# Mutating a minibinder against an ESAT-6-like protein

The starting design is an 88-residue minibinder whose three helices lie against the helices of its target, an ESAT-6-like protein from Vallitalea. The interface is largely hydrophobic, with some salt bridges. All structures and binding effects described here are computed, not measured.

Target sequence: MSKSINVTPETLITQSKNVTTKVEEYETLYKKLISEVESLSSQWKGEGNSAYVTQITAFEPKFRSLQQVLNNYAEFLLKAAKVYRETEGNIVSNAKRLAK

Starting design: MSEPEKKFKELIKRFKDEVSEEVLGEMFDDDSDNESAKEFFEQVAREAYDALEGLLNGEDADEVLDEFEEAFEEDEDEFLEEIEEEFE

Modelled complex:
Amino acid sequence: MSKSINVTPETLITQSKNVTTKVEEYETLYKKLISEVESLSSQWKGEGNSAYVTQITAFEPKFRSLQQVLNNYAEFLLKAAKVYRETEGNIVSNAKRLAK
Amino acid sequence: MSEPEKKFKELIKRFKDEVSEEVLGEMFDDDSDNESAKEFFEQVAREAYDALEGLLNGEDADEVLDEFEEAFEEDEDEFLEEIEEEFE
Repeated sequence: MSKSINVTPETLITQSKNVTTKVEEYETLYKKLISEVESLSSQWKGEGNSAYVTQITAFEPKFRSLQQVLNNYAEFLLKAAKVYRETEGNIVSNAKRLAK
Repeated sequence: MSEPEKKFKELIKRFKDEVSEEVLGEMFDDDSDNESAKEFFEQVAREAYDALEGLLNGEDADEVLDEFEEAFEEDEDEFLEEIEEEFE
């Protein structure tokens, strides 16, 4: 059972850091996969090998698209935390102004 | 069957295990603070693994990549819609 959502500057910053850190780790993992696929294809000089490399390498933009969406979300969380922190007493008024 | 094909499949499986364990298992805490992002990542990751396995099993690459892209766009639209509702 999870708690109710707490929207505070600290929780938004923590959410943003978690997302950013793990997206960077995800990037490391998928780039490692691509590199290992290319390295393995260098050891194997067959027609089937070339097809695997082409197909897996064509997937790299898809990995990057996921990374981009989540990084944009992390940036949004950081901006929201900054707004909440700077204007606590005017949070409702500022939220309405930003939404318009 | 062939040694290189077996190694390619092992690399994909290892990548899937590493992402599931190191990224998804550690990144998205059970506090519900990142729940929408976790669900989006999990769904896209599952679709990506299915697509990669399809490619390795000889499915038509153009079809597999097109199907993944359509699913990803649909998932992204749902994710952005959820975020928009949370932060009016």

Mutations are always made in the binder, and each design is compared with the working design, the best so far.

## 1. Met27Leu

Binder Met27, in a loop, rests against target Lys22. What does leucine do here?

Result: Computed binding goes down. No reliable pose emerges, but branched leucine may fit less easily than flexible methionine.

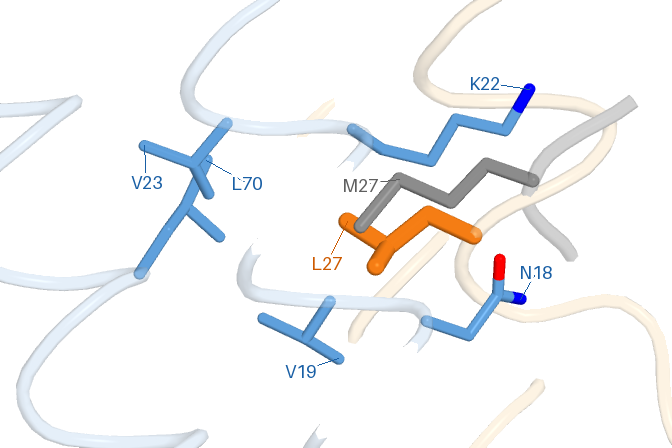
Met27Leu near target Val19 and Lys22, with the old side chain gray, the new one orange and target residues blue. Throughout, dashed lines are the polar contacts of just the one model drawn; a bond that most other predictions lack is treated as absent in the text.

## 2. Lys7Gln + Phe15Arg + Phe68Arg

In binder helix 1, Lys7 touches target Leu40, and Phe15 meets target Leu29, Tyr30, Leu33 and Phe63. In helix 3, Phe68 contacts target Phe59 and Lys62. How do glutamine and two arginines fare?

Result: This design is expected to be a weaker binder, and its placement is uncertain. Putting charges against hydrophobic surfaces is a likely cost.

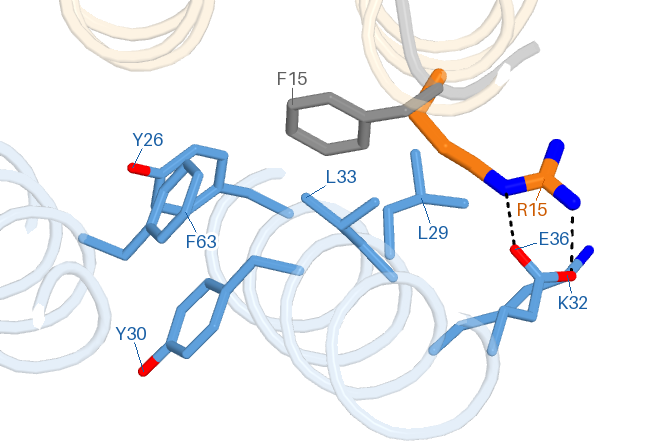
Phe15Arg beside target Leu29, Tyr30, Leu33 and Phe63.

## 3. Gly54Ala

Binder Gly54, in helix 2, has no lasting target contact. Does adding a methyl group matter?

Result: Computed binding goes up, and this becomes the working design. Ala54 also stays off the target, and binder Asp33 loses a backbone hydrogen bond to target Gln15. Contacts do not explain the gain; alanine may stabilize the helix.

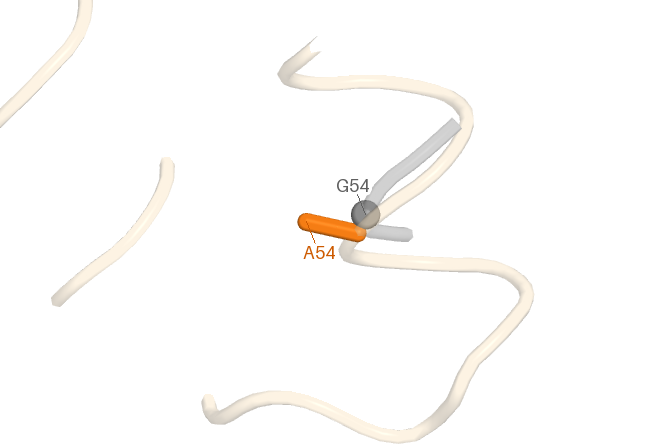
Gly54Ala, with no target residue close enough to draw.

## 4. Glu3Ser

Binder Glu3, early in helix 1, leans on target Trp44. What follows from shortening it to serine?

Result: Computed binding is about the same, so Glu3 stays. Serine only grazes the tryptophan, suggesting that this contact contributes little.

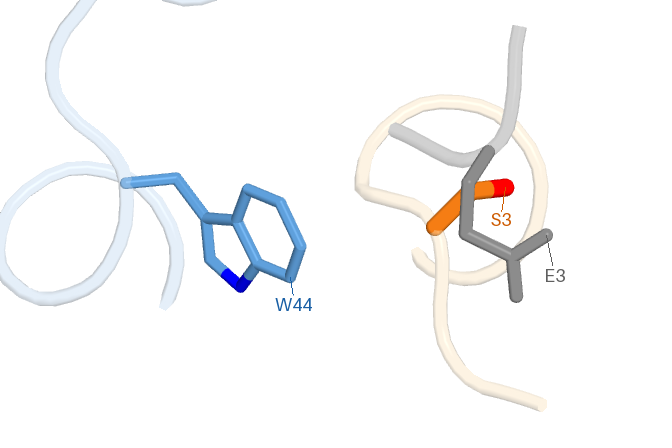
Glu3Ser next to target Trp44.

## 5. Glu3Leu + Glu5Lys + Leu56Gln

Binder Glu3 touches target Trp44. Binder Glu5 (helix 1) and Leu56 (helix 2) both contact and hydrogen-bond to target Tyr52, Leu56 through its backbone. What happens when all three change?

Result: The design is expected to be a much weaker binder, with no dependable pose. Disturbing both partners of the tyrosine may be responsible, though no mutation is isolated.

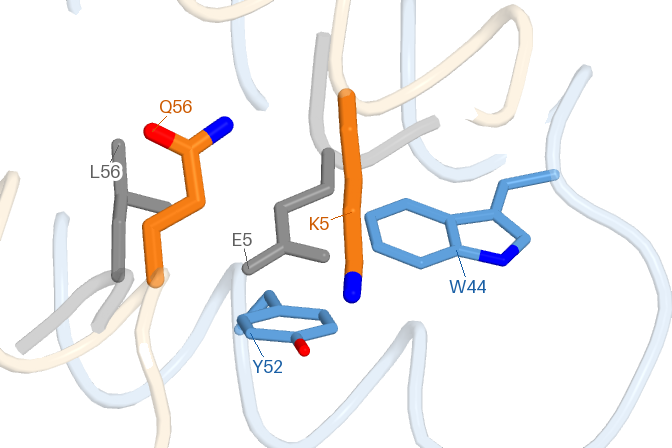
Glu5Lys and Leu56Gln near target Trp44 and Tyr52.

## 6. Val23Lys

Binder Val23, in helix 1, nestles against target Lys22, Glu25 and Tyr26. How does lysine suit these mixed neighbours?

Result: Computed binding goes down sharply, and the binder's position is unresolved. A long, positive side chain may crowd the site and repel target Lys22.

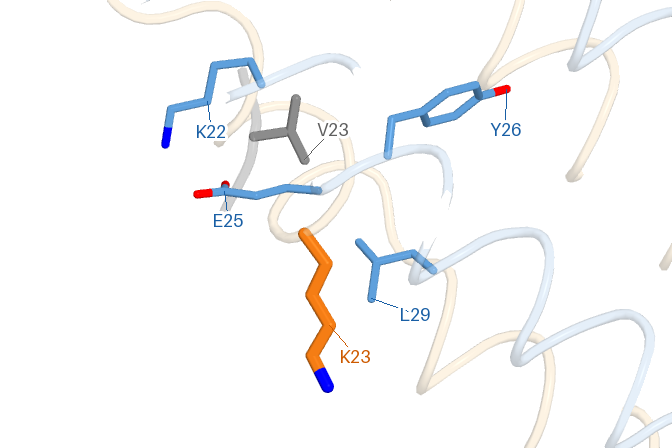
Val23Lys laid onto the earlier design's pose, beside target Lys22, Glu25 and Tyr26.

## 7. Phe15Tyr + Ala51Ser + Phe79Glu

Binder Phe15 sits among target Tyr26, Leu29, Tyr30, Leu33 and Phe63. Binder Ala51 (helix 2) touches target Phe59, and Phe79 (helix 3) covers target Val69 and Tyr73. What if all three become more polar?

Result: A far weaker binder is expected, and its contacts cannot be assigned reliably. Burying hydroxyls and a charge against these nonpolar patches is probably costly.

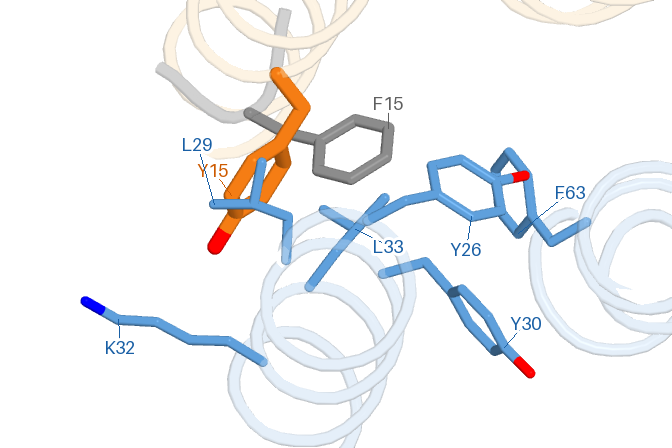
Phe15Tyr among target Tyr26, Leu29, Tyr30, Leu33 and Phe63.

## 8. Pro4Phe + Asp30Ser + Leu65Tyr

Binder Pro4 (helix 1) touches target Trp44, Leu65 (helix 3) touches target Phe59, and loop residue Asp30 has no regular target partner. What do two aromatics and a serine bring?

Result: This is expected to be a stronger binder, and all three mutations carry forward. Phe4 reaches target Leu40, Trp44, Asn49 and Tyr52. Tyr65 lies against target Phe59 and Lys62 and hydrogen-bonds to the backbone of target Gln55. The rings plausibly bury more surface, but individual contributions are unknown.

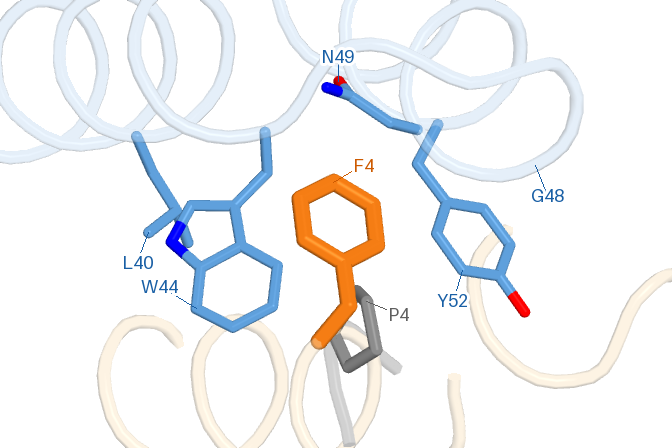
Pro4Phe beside target Leu40, Trp44, Asn49 and Tyr52.

## 9. Phe8Leu

Binder Phe8, in helix 1, contacts target Val37, Leu40, Tyr52, Val53 and Ile56. How does a smaller hydrophobic residue compare?

Result: Computed binding goes up, and Leu8 joins the working design. It keeps those contacts except target Val53, which binder Phe4 now reaches. Leucine may give that neighbouring ring room to settle.

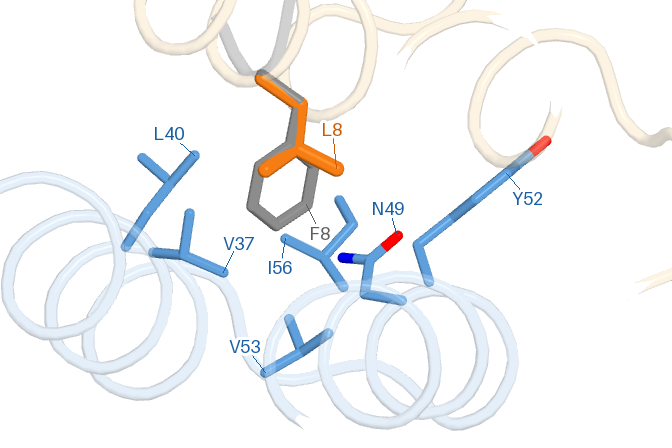
Phe8Leu among target Val37, Leu40, Tyr52, Val53 and Ile56.

## 10. Glu5Pro + Ala48Gly + Leu56Ile

Binder Glu5 and Leu56 touch target Tyr52, Glu5 with a hydrogen bond, while binder Ala48 (helix 2) meets target Phe59. What do proline, glycine and isoleucine change?

Result: Computed binding holds roughly level, and the working design stays. Pro5 touches the tyrosine without the hydrogen bond, Gly48 scarcely reaches target Phe59, and binder Ile56 shifts onto target Ile56. Gains and losses may cancel.

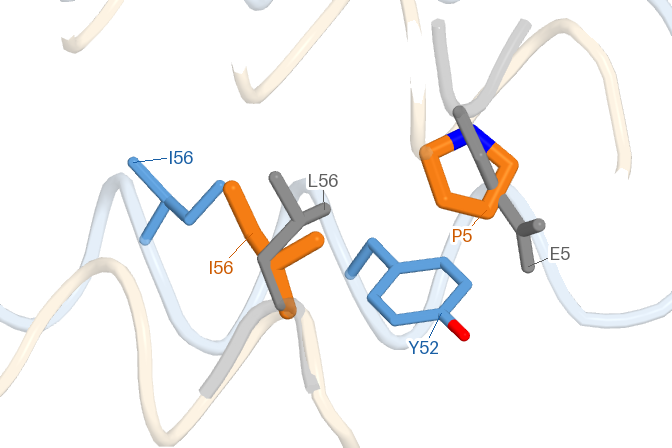
Leu56Ile and Glu5Pro near target Tyr52 and Ile56.

## 11. Ala48Ser + Leu56Ile + Glu88Gln

Binder Ala48 contacts target Phe59, Leu56 contacts target Tyr52, and terminal Glu88 has no persistent target contact. How does this combination fare?

Result: The design is expected to be a stronger binder, so all three mutations are kept. Ser48 still meets target Phe59. Binder Ile56 touches target Ile56 and forms a backbone hydrogen bond to target Tyr52. That arrangement may help, although isoleucine is never tested alone.

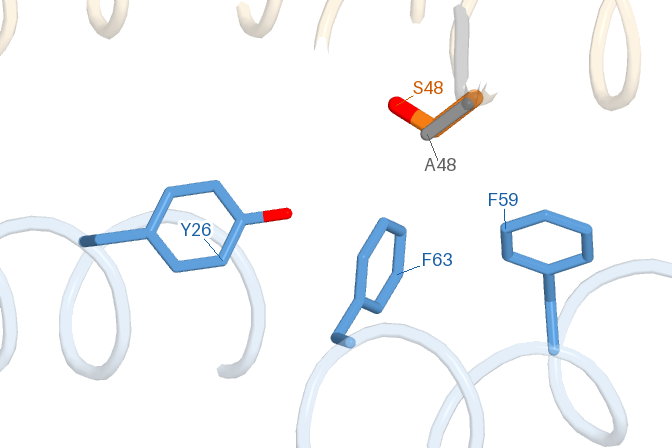
Ala48Ser near target Tyr26, Phe59 and Phe63.

## 12. Ser36Ile

Binder Ser36, in helix 2, does not consistently reach the target. What does a larger, nonpolar side chain do?

Result: Computed binding is essentially unchanged, and Ser36 remains. Ile36 just brushes target Tyr73, probably too lightly to matter. Binder Asn34 gains hydrogen bonds to target Gln15 and Asn18 without evident benefit.

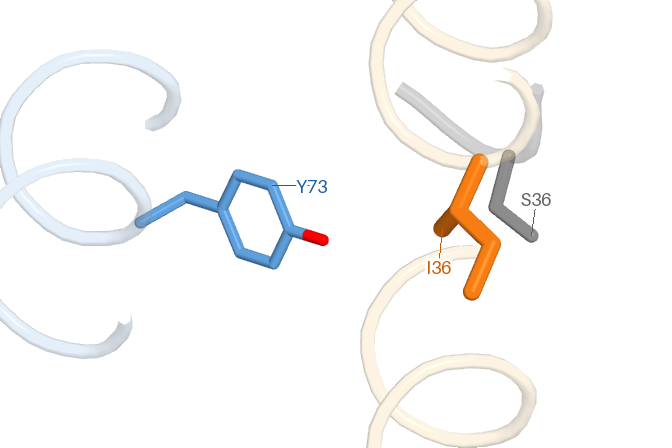
Ser36Ile beside target Tyr73.

## 13. Glu5Gln + Glu26Arg + Phe28Pro

Binder Glu5 hydrogen-bonds to target Tyr52, and Glu26, late in helix 1, forms a salt bridge with target Lys22. Binder loop residue Phe28 has no stable target contact. What comes of replacing them?

Result: Computed binding goes down steeply. Gln5 keeps its hydrogen bond, Arg26 trades the salt bridge for a backbone hydrogen bond, and Pro28 touches target Asn18. Elsewhere, binder Ser48 leaves target Phe59. Charge reversal and a stiffened loop are both plausible causes.

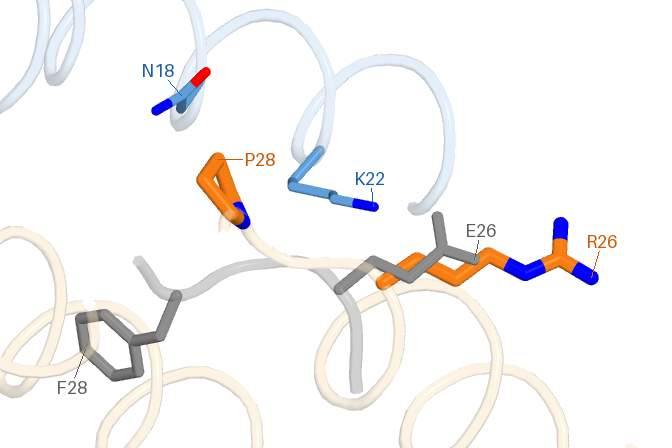
Glu26Arg and Phe28Pro near target Asn18 and Lys22.

## 14. Leu8Met + Ser48Trp + Glu69Ser

Binder Leu8 contacts target Val37, Leu40, Tyr52 and Ile56. Binder Ser48 meets target Phe59, and Glu69 (helix 3) forms a salt bridge with target Lys62. What is the effect of reshaping all three?

Result: A weaker binder is expected. Trp48 reaches target Phe59 and Phe63, but Met8 loses target Tyr52 and Ser69 gives up the salt bridge. These losses, or tryptophan's bulk, may outweigh the added contact.

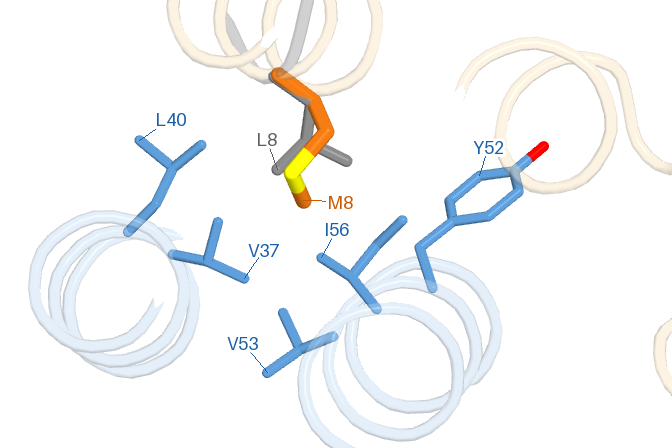
Leu8Met among target Val37, Leu40, Tyr52 and Ile56.

## 15. Phe4Tyr + Ile12Tyr + Phe87Trp

Binder Phe4 sits among target Leu40, Ser41, Trp44, Asn49, Tyr52 and Val53. Binder Ile12 (helix 1) touches target Leu33, and Phe87 (helix 3) meets target Leu12, Phe76 and Leu77. How do larger aromatics fit?

Result: This is expected to be a much weaker binder. Tyr4 loses target Val53, Tyr12 hardly reaches target Leu33, and Trp87 exchanges target Leu77 for Ala80. The bigger, more polar side chains may spoil a close fit.

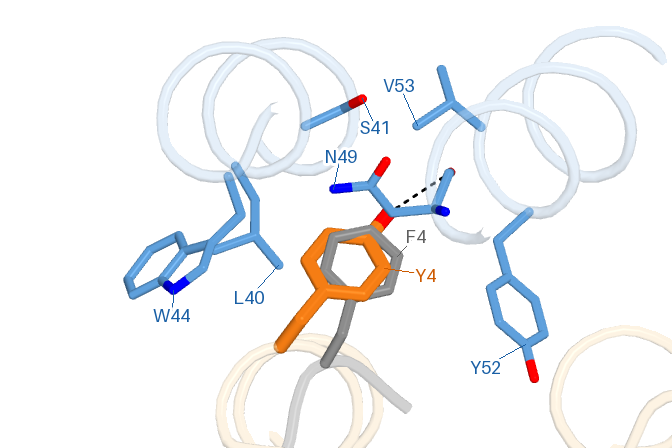
Phe4Tyr beside target Leu40, Trp44, Tyr52 and Val53.

## 16. Glu22Lys

Binder Glu22, in helix 1, makes a backbone hydrogen bond to target Lys22. Does reversing its charge matter?

Result: Computed binding stays about level, and the mutation is not kept. The hydrogen bond persists, presumably because it does not depend on the side chain.

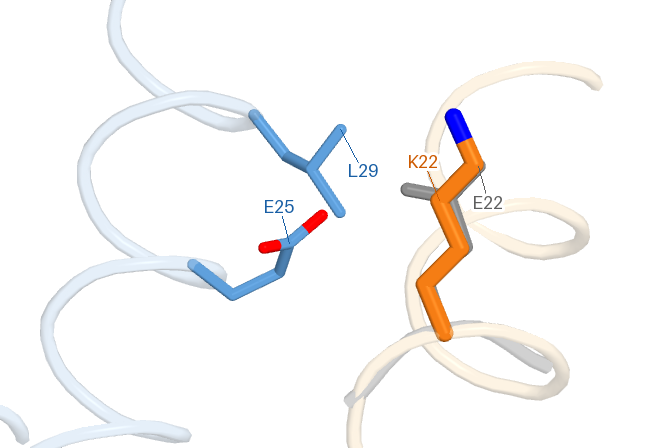
Glu22Lys near target Glu25 and Leu29.

## The final design

Design 11 is the best overall and is expected to be a far stronger binder than the start. It carries Pro4Phe + Phe8Leu + Asp30Ser + Ala48Ser + Gly54Ala + Leu56Ile + Leu65Tyr + Glu88Gln.

Final sequence: MSEFEKKLKELIKRFKDEVSEEVLGEMFDSDSDNESAKEFFEQVARESYDALEALINGEDADEVYDEFEEAFEEDEDEFLEEIEEEFQ

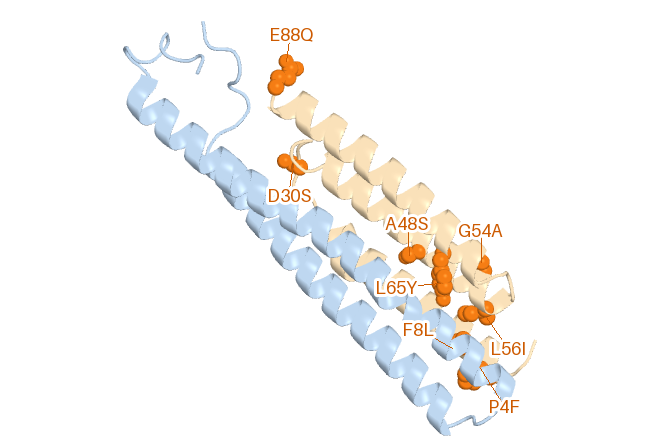
The final complex, with the target pale blue, the binder pale orange and side chains that differ from the start as orange spheres.

## What does this target want from a binder?

The predictions favor a long, closely fitted hydrophobic face. On binder helix 1, that means Phe4 beside the smaller Leu8 near target Leu40 and Tyr52, Phe15 in the patch around target Leu33, and compact Val23. Binder Ile56 and Tyr65 cover the region from target Tyr52 to Lys62, while binder Phe79 and Phe87 continue along target Val69 to Leu77. Binder Phe40, Phe41 and Phe72 also line the interface but are untested.

The favored binder keeps acidic Glu26 and Glu69 opposite target Lys22 and Lys62, flexible Met27, a small residue at 48 and helix-friendly Ala54. Among these preferences, only those at binder positions 8, 23, 27 and 54 rest on single mutations; the others are inferred from combinations.

The predictions argue against putting charge into hydrophobic patches, giving up those salt bridges, or enlarging aromatic side chains that already fit.